# Antibody substitutions against a toxin-antitoxin translational repressor

The target was the cytotoxic translational repressor of a toxin-antitoxin stability system from Hyphomicrobiales.

Target sequence: MSVELSLTSTFEKSIKKLPPDRQKGVKSKLSLFLQNPKTNSLRYRVLEPFDDIFIINGKGGDRIILKRISDKEYEVLDVGPHDNVYRRWNRRSLAPA

Starting antibody Fv, numbered sequentially along each chain: VH: EVQLVQSGAEVKKPGASVKVSCKASGYTFTSVPIHWVRQAPGQGLEWMGRIYIWLGLPNYAQKFQGRVTMTRDTSISTAYMELSRLRSDDTAVYYCARRRMSYWGQGTLVTVSS VL: QSVLTQPPSVSEAPRQRVTISCSGSSSNTGYDDVHWYQQLPGKAPKLLIYYNNKRSAGVSDRFSGSKSGTSASLAISGLQSEDEADYYCAAWDKKIEENVFGGGTKLTVL

Backbone model:
Amino acid sequence: MSVELSLTSTFEKSIKKLPPDRQKGVKSKLSLFLQNPKTNSLRYRVLEPFDDIFIINGKGGDRIILKRISDKEYEVLDVGPHDNVYRRWNRRSLAPA
Amino acid sequence: EVQLVQSGAEVKKPGASVKVSCKASGYTFTSVPIHWVRQAPGQGLEWMGRIYIWLGLPNYAQKFQGRVTMTRDTSISTAYMELSRLRSDDTAVYYCARRRMSYWGQGTLVTVSS
Amino acid sequence: QSVLTQPPSVSEAPRQRVTISCSGSSSNTGYDDVHWYQQLPGKAPKLLIYYNNKRSAGVSDRFSGSKSGTSASLAISGLQSEDEADYYCAAWDKKIEENVFGGGTKLTVL
């Protein structure tokens, strides 16, 4: 399955906060995602309770958050350490207006 | 407004190389891929490849594999396409286009003749 | 030649409706979404329709797209002389891992 990616401003700000070796790891994981989103090492999975937000693993404890725009297109929304990413995204999930 | 401004027309001899530039403005250059498409005189559109800017990761059409190189310089928001070992049937207008080919540059005529 | 098949030309009278077909295979139009481009004489192409049926910003609702199986269609209603252009369909092909174009269709408004 081929996919296309775009990066959000939130992702670009978050990636700059990571050390260079972890940034390189994120580049490697996104390259694998472009080849096959369901490559086992990515651990591609939905972020409950969303139906269009997904997580893949970065290097170490990092997580990469993606929004599925279509079967063939994703936005990379965010990246960071597991607890920080889940806290940011669970807050958005749990606080509808 | 989104703009893609390309370098000027070039005349080349067979066997030479050409490098076309595409300067982007009006959006975050690193966030979306740039595509390269060419059109020979009187002919249709031909996809050459794309580059994911932040990743620096190109994907080339098989026809151009080994002759094309797509790069970028994020400090000046500019993408590049270089085509080597030119031959007469490489004469075409070369376009850069943003994601989904939604915005196109003005085109760069490359003429290859003896 | 082109991977996607389009008629070389179509023509129709002003204010009428025309359709332009795009035929592919299971590895391209049968697998992925179809996009449509308009190229006015001497101009760069312009995105009209993306993801089969979504109009690009600023595109008139006279333009519509559809897809069924491996075939896609661009429809233009209320034809105007300014619609005279070449029209290209495009899709990703998963087998060769490339974007592929149709050969283009020249629309004449008689």

Every structure and binding outcome here was computed, and none was measured.

## 1. VH Leu57

With isoleucine in place of VH Leu57, the predicted affinity stayed about where it was. This CDR-H2 leucine rested against Ser31 on a target helix, and isoleucine did the same. Nearby, VH Ser31 gained a backbone hydrogen bond to target Glu12, and VH Leu55 reached target Leu30. Either branched side chain seemed adequate here, and the starting design remained our baseline.

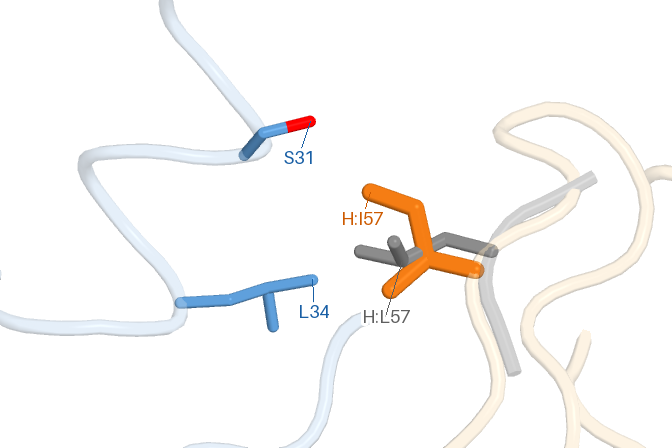
Isoleucine in place of VH Leu57 beside target Ser31 and Leu34, with the old side chain gray, the new one orange and the target's residues blue. Here and below, any dashes link polar atoms that lie close in one sampled model; a bond that most other predictions lack is treated as absent in the text.

## 2. VL Trp92

Think of tyrosine in place of VL Trp92 as a neutral substitution for predicted binding. In CDR-L3, both rings lay against Ser2, near the target's amino terminus, so that contact apparently did not need the larger one. The mutant also gained a salt bridge between VL Asp32 and target Lys72, to no clear benefit. We kept tryptophan.

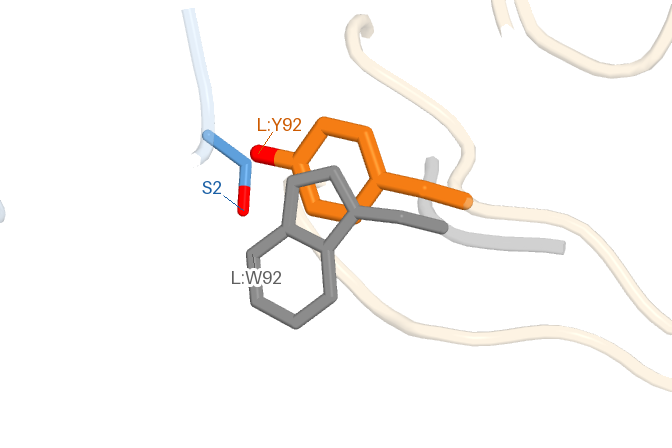
Tyrosine in place of VL Trp92, with target Ser2.

## 3. VL Tyr31

Set against the baseline, leucine in place of VL Tyr31 came out equivalent in modelled binding. The CDR-L1 tyrosine had packed against Lys72 in a target loop and shared a backbone hydrogen bond with it, whereas leucine only grazed that lysine. New contacts may have compensated: VL Asp32 formed a salt bridge with Lys72, and VH Val32 met target Ser6. The baseline stood.

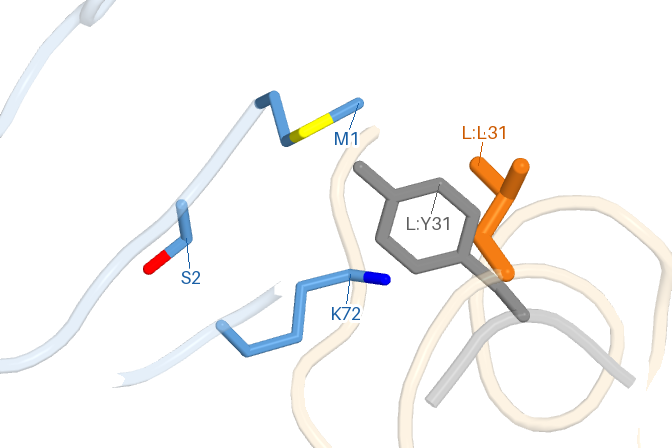
Leucine in place of VL Tyr31, with target Met1, Ser2 and Lys72.

## 4. VH Pro33

The mutant with methionine in place of VH Pro33 showed far poorer predicted binding. This CDR-H1 proline had sat against Glu4 on a target strand. The mutant could not be placed reliably on the target, so we had no new contacts to read. Proline is compact and restrains the backbone, and a long, flexible side chain may have sacrificed both advantages. Proline stayed.

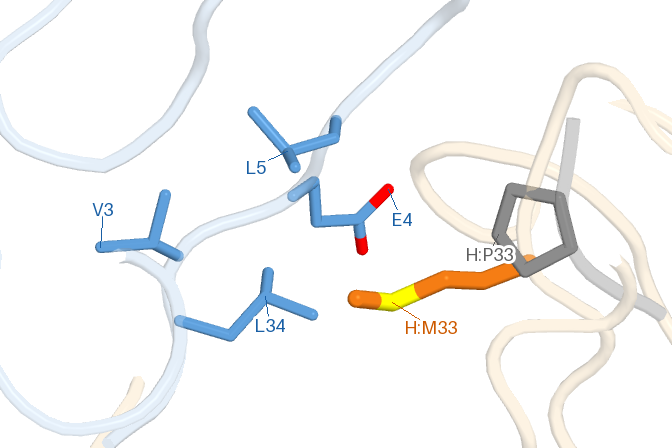
Methionine in place of VH Pro33, with target Val3, Glu4, Leu5 and Leu34.

## 5. VH Tyr52

With arginine in place of VH Tyr52, the predicted affinity fell sharply. The CDR-H2 tyrosine had packed against target Glu4, Leu5 and Leu34, where a strand meets a helix. You might expect arginine to pair with the glutamate, but no trustworthy binding geometry emerged. Putting a charge beside those leucines, and giving up the ring, was probably costly. We left the baseline alone.

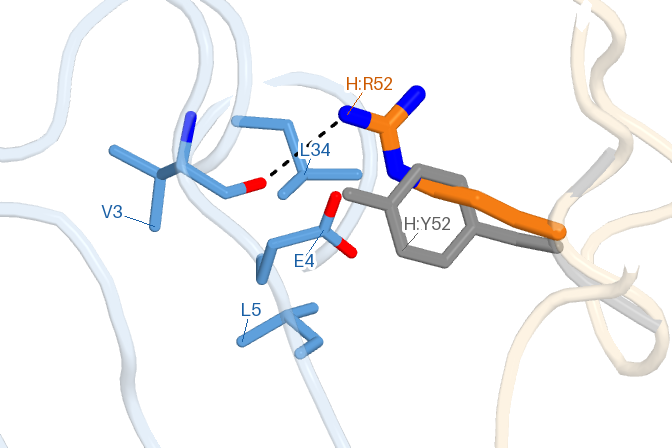
Arginine in place of VH Tyr52, with target Val3, Glu4, Leu5 and Leu34.

## 6. VH Trp54

Tyrosine in place of VH Trp54 amounted to a downgrade in predicted binding. From CDR-H2, tryptophan had reached a largely hydrophobic patch formed by target Leu7, Phe11, Ile15 and Lys27. The mutant's position on the target was uncertain, which left the cause open. One possibility was that tyrosine's hydroxyl found no partner in such greasy surroundings. Tryptophan remained in the baseline.

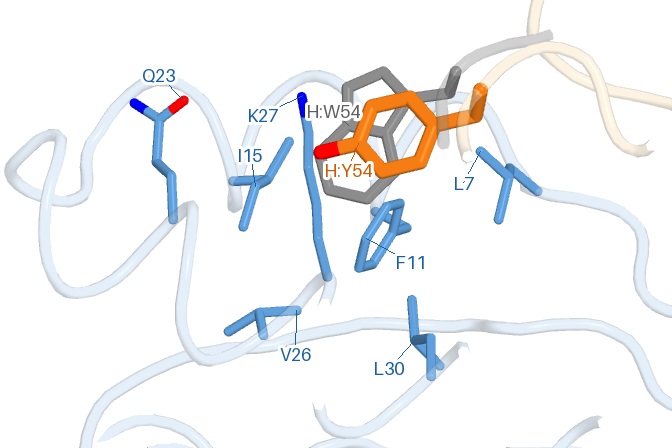
Tyrosine in place of VH Trp54, with target Leu7, Phe11, Ile15, Gln23, Val26, Lys27 and Leu30.

## 7. VH Tyr52

Compared with the baseline, phenylalanine in place of VH Tyr52 gave better modelled binding. The ring kept target Leu5 and Leu34 and traded Glu4 for Leu7. Removing the hydroxyl plausibly let it settle among the leucines, which would also fit the poor showing of arginine.

The surroundings shifted too. VH Arg50 packed against target Glu4, VH Arg99 added a salt bridge to Glu75, and VL Tyr51 met Ile69. Meanwhile, VH Thr30 lost its hydrogen bond to target Glu12, VH Ser31 stopped packing on Leu7, and VL Tyr31 stopped packing on Lys72. This mutant became the baseline.

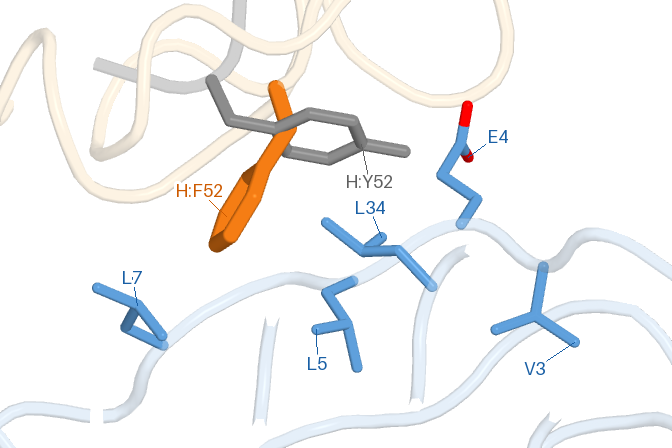
Phenylalanine in place of VH Tyr52, with target Val3, Glu4, Leu5, Leu7 and Leu34.

## 8. VH Leu55

The mutant with glutamine in place of VH Leu55 showed much weaker predicted binding. In CDR-H2, leucine had lain against Lys27 on a target helix. Glutamine kept that contact and added hydrogen bonds to the backbone of Lys27 and to target Ser31, so the contacts alone did not explain the loss. A polar group gives up water on entering an interface, and these bonds may not have repaid that cost. We kept leucine.

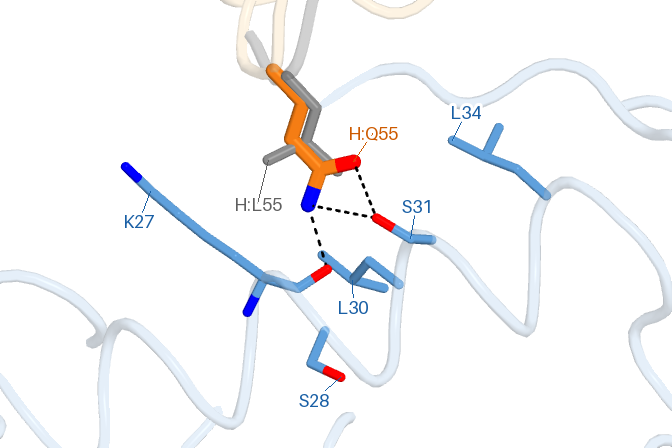
Glutamine in place of VH Leu55, with target Lys27, Ser28, Leu30, Ser31 and Leu34.

## 9. VH Arg99

With phenylalanine in place of VH Arg99, the computed affinity held roughly steady. This CDR-H3 arginine had packed and hydrogen-bonded with target Ser6 and formed salt bridges with Glu73 and Glu75. Phenylalanine instead lay across target Glu4, Ser6 and Glu73. Covering the strand surface seemed to make up for the lost charge pairing, but offered no clear gain, and arginine stayed.

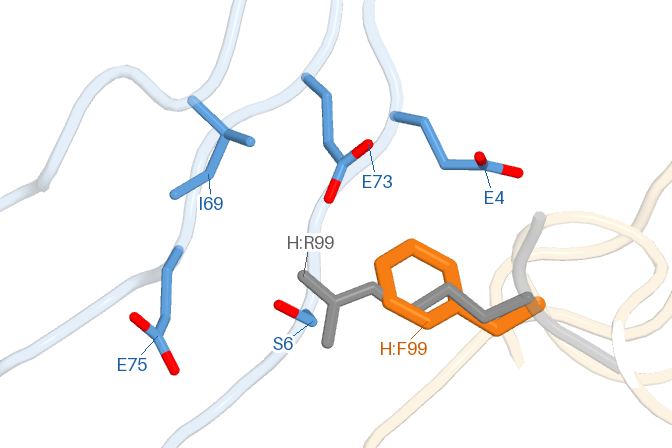
Phenylalanine in place of VH Arg99, with target Glu4, Ser6, Ile69, Glu73 and Glu75.

## 10. VH Ser31 and VL Glu97

Proline in place of VH Ser31, together with tryptophan in place of VL Glu97, was a neutral pairing for predicted binding. In CDR-H1, proline preserved serine's backbone-to-backbone hydrogen bond with target Leu7, and replaced a hydrogen bond to Glu12 with packing on Leu7 and Glu12. In CDR-L3, glutamate had touched target Met1 and bonded to its backbone. Tryptophan covered Met1 and Ser2 and bonded to the backbone of Ser2.

Elsewhere, VH Pro33 met target Ser6, while VL Asp32 let go of Lys72 and VL Tyr51 lost Ile69 and its hydrogen bond to Glu73. We could not separate the effects of the substitutions, and neither was carried forward.

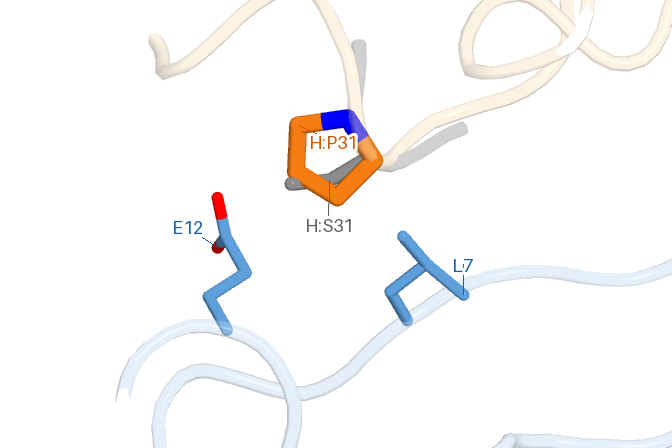
Proline in place of VH Ser31, with target Leu7 and Glu12.

## 11. VH Phe52

Measured against the baseline's prediction, isoleucine in place of VH Phe52 was expected to bind less well. Phenylalanine had spanned target Leu5, Leu7 and Leu34, but isoleucine reached only Glu4 and Leu5. VH Arg50 also lost its packing and salt bridge with target Glu4, and VL Asp32 lost Lys72, although VH Asn59 gained a hydrogen bond to Ser2. Being hydrophobic was apparently not enough without the reach of a ring. Phenylalanine stayed.

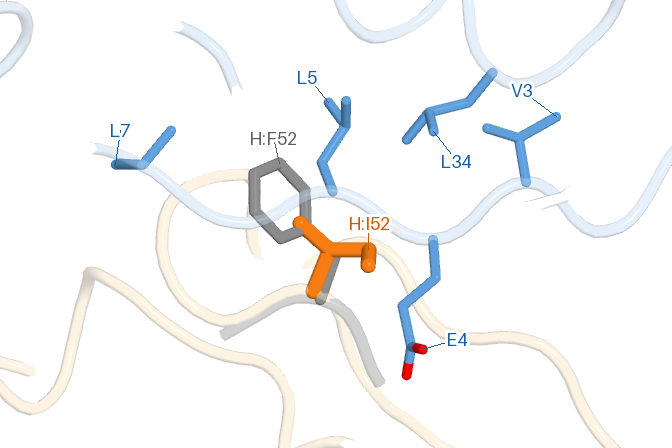
Isoleucine in place of VH Phe52, with target Val3, Glu4, Leu5, Leu7 and Leu34.

## 12. VH Pro33

The mutant with lysine in place of VH Pro33 showed far poorer computed binding. Proline's neighbor, target Glu4, offered an opposite charge, yet the lysine mutant yielded no dependable model of the complex. Recall that methionine fared similarly. Long side chains, charged or not, seemed ill suited here, whether through crowding or a looser loop. We retained proline.

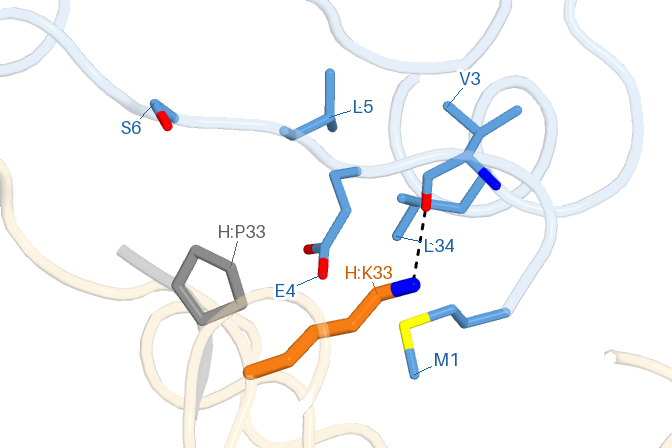
Lysine in place of VH Pro33, with target Met1, Val3, Glu4, Leu5, Ser6 and Leu34.

## 13. VH Leu55

With histidine in place of VH Leu55, the predicted affinity dropped steeply. Histidine packed against target Lys27 as leucine had, and added a hydrogen bond to its backbone. As with glutamine, a polar side chain made an extra bond and still did much worse. The contacts gave no direct reason, but the pattern suggested a preference for a nonpolar residue against this helix. The baseline was unchanged.

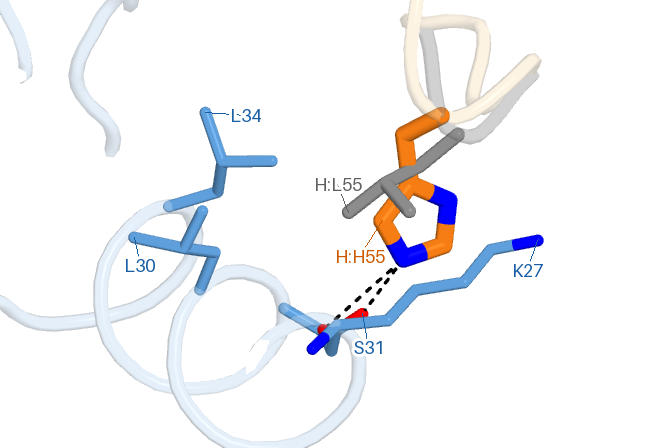
Histidine in place of VH Leu55, with target Lys27, Leu30, Ser31 and Leu34.

## 14. VH Trp54 and VL Asp32

Think of phenylalanine in place of VH Trp54, combined with serine in place of VL Asp32, as an upgrade to predicted binding. Tryptophan had touched target Leu7, Phe11, Ile15, Lys27 and Leu30, and the smaller ring kept Leu7, Phe11 and Lys27. In CDR-L1, aspartate had packed against target Lys72, which serine only brushed. VH Ser31 regained its packing on target Leu7.

These mostly reduced contacts did not explain the gain, and neither substitution could be credited alone. Still, a ring without a hydroxyl appeared acceptable where tyrosine had done poorly. Both substitutions entered the baseline.

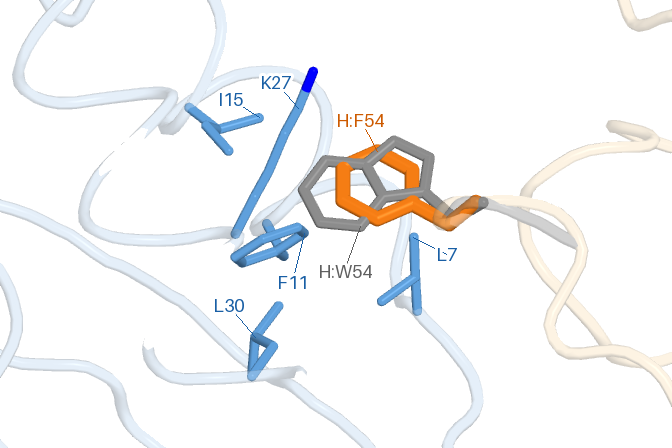
Phenylalanine in place of VH Trp54, with target Leu7, Phe11, Ile15, Lys27 and Leu30.

## 15. VL Tyr31

Relative to the baseline, aspartate in place of VL Tyr31 came out ahead in modelled binding. By now the tyrosine made only glancing contact with target Asp71, whereas aspartate formed a salt bridge with Lys72. Leucine, which had been neutral in an earlier background, could offer no such charge. With the neighboring VL Asp32 gone, the new carboxylate plausibly gave the lysine a partner it lacked. We carried it forward.

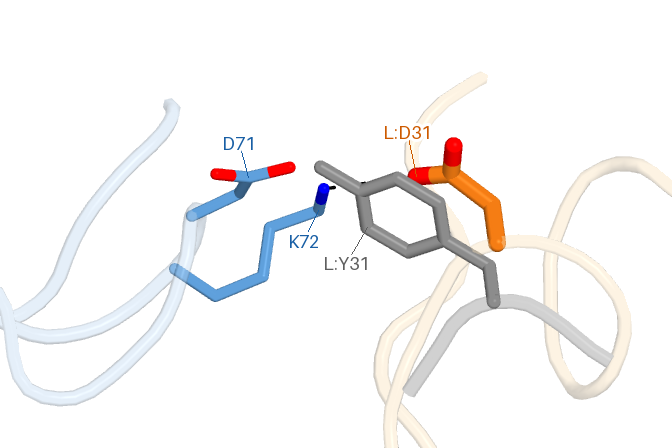
Aspartate in place of VL Tyr31, with target Asp71 and Lys72.

## 16. VH Arg100

The mutant with tyrosine in place of VH Arg100 showed much poorer predicted binding. This CDR-H3 arginine had formed a salt bridge with Glu73 on a target strand, and tyrosine merely rested against that glutamate. Charge appeared to matter more here than at neighboring VH Arg99, where an aromatic ring had been tolerated. Arginine stayed.

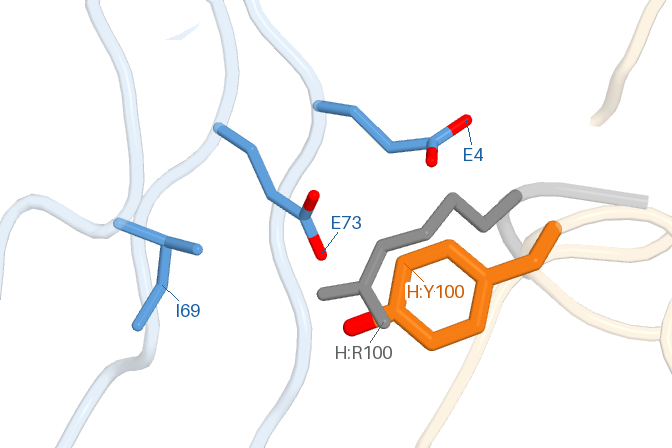
Tyrosine in place of VH Arg100, with target Glu4, Ile69 and Glu73.

## 17. VH Thr28

With histidine in place of VH Thr28, the predicted affinity was essentially unchanged. Both residues sat in CDR-H1 at the fringe of the interface, scarcely reaching target Glu12, which probably left little to gain or lose. VH Leu55 slipped away from target Leu30 without an evident penalty. We kept threonine.

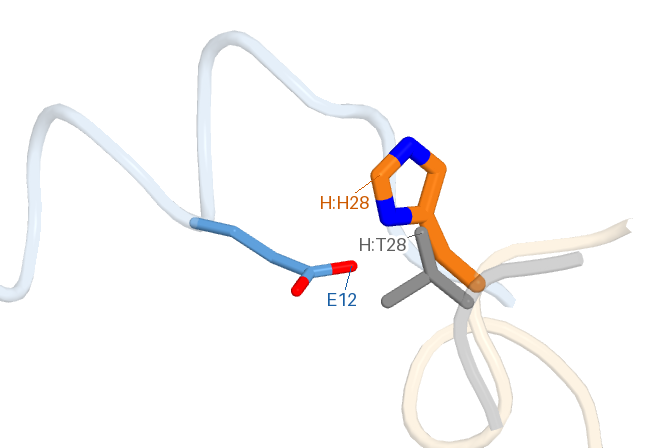
Histidine in place of VH Thr28, with target Glu12.

## What the predictions favored

The best design was the baseline established by mutant 15, carrying VH Phe52, VH Phe54, VL Asp31 and VL Ser32. It was predicted to bind far better than the starting antibody, with a confidently modelled interface.

Final sequences: VH: EVQLVQSGAEVKKPGASVKVSCKASGYTFTSVPIHWVRQAPGQGLEWMGRIFIFLGLPNYAQKFQGRVTMTRDTSISTAYMELSRLRSDDTAVYYCARRRMSYWGQGTLVTVSS VL: QSVLTQPPSVSEAPRQRVTISCSGSSSNTGDSDVHWYQQLPGKAPKLLIYYNNKRSAGVSDRFSGSKSGTSASLAISGLQSEDEADYYCAAWDKKIEENVFGGGTKLTVL

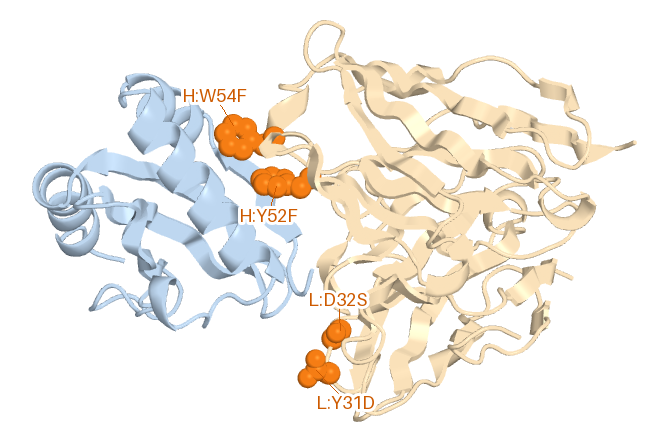
The whole final complex, with the target pale blue, the binder pale orange and the side chains that differ from the start as orange spheres.

Above all, the predictions favored nonpolar CDR-H2 side chains against the target's hydrophobic surface. VH Phe52 covered target Leu5, Leu7 and Leu34, and VH Leu55 lay along Lys27, Leu30 and Ser31. VH Phe54 met target Leu7, Phe11, Ile15 and Lys27, though it was only tried alongside VL Ser32.

Around that core, they favored complementary charges, with VH Arg100 facing target Glu73 and VL Asp31 facing Lys72. Compact VH Pro33 suited target Glu4, which was also held by VH His35 and Arg50, both left untested. The backbone of VH Ser31 paired with target Leu7. There appeared to be more latitude at VH Thr28, Leu57 and Arg99 and at VL Trp92.

They argued against long side chains at VH Pro33, a charged or shorter one at VH Phe52, tyrosine at VH Phe54, and trading away the charge of VH Arg100. They also argued against polar residues at VH Leu55, even ones that added hydrogen bonds.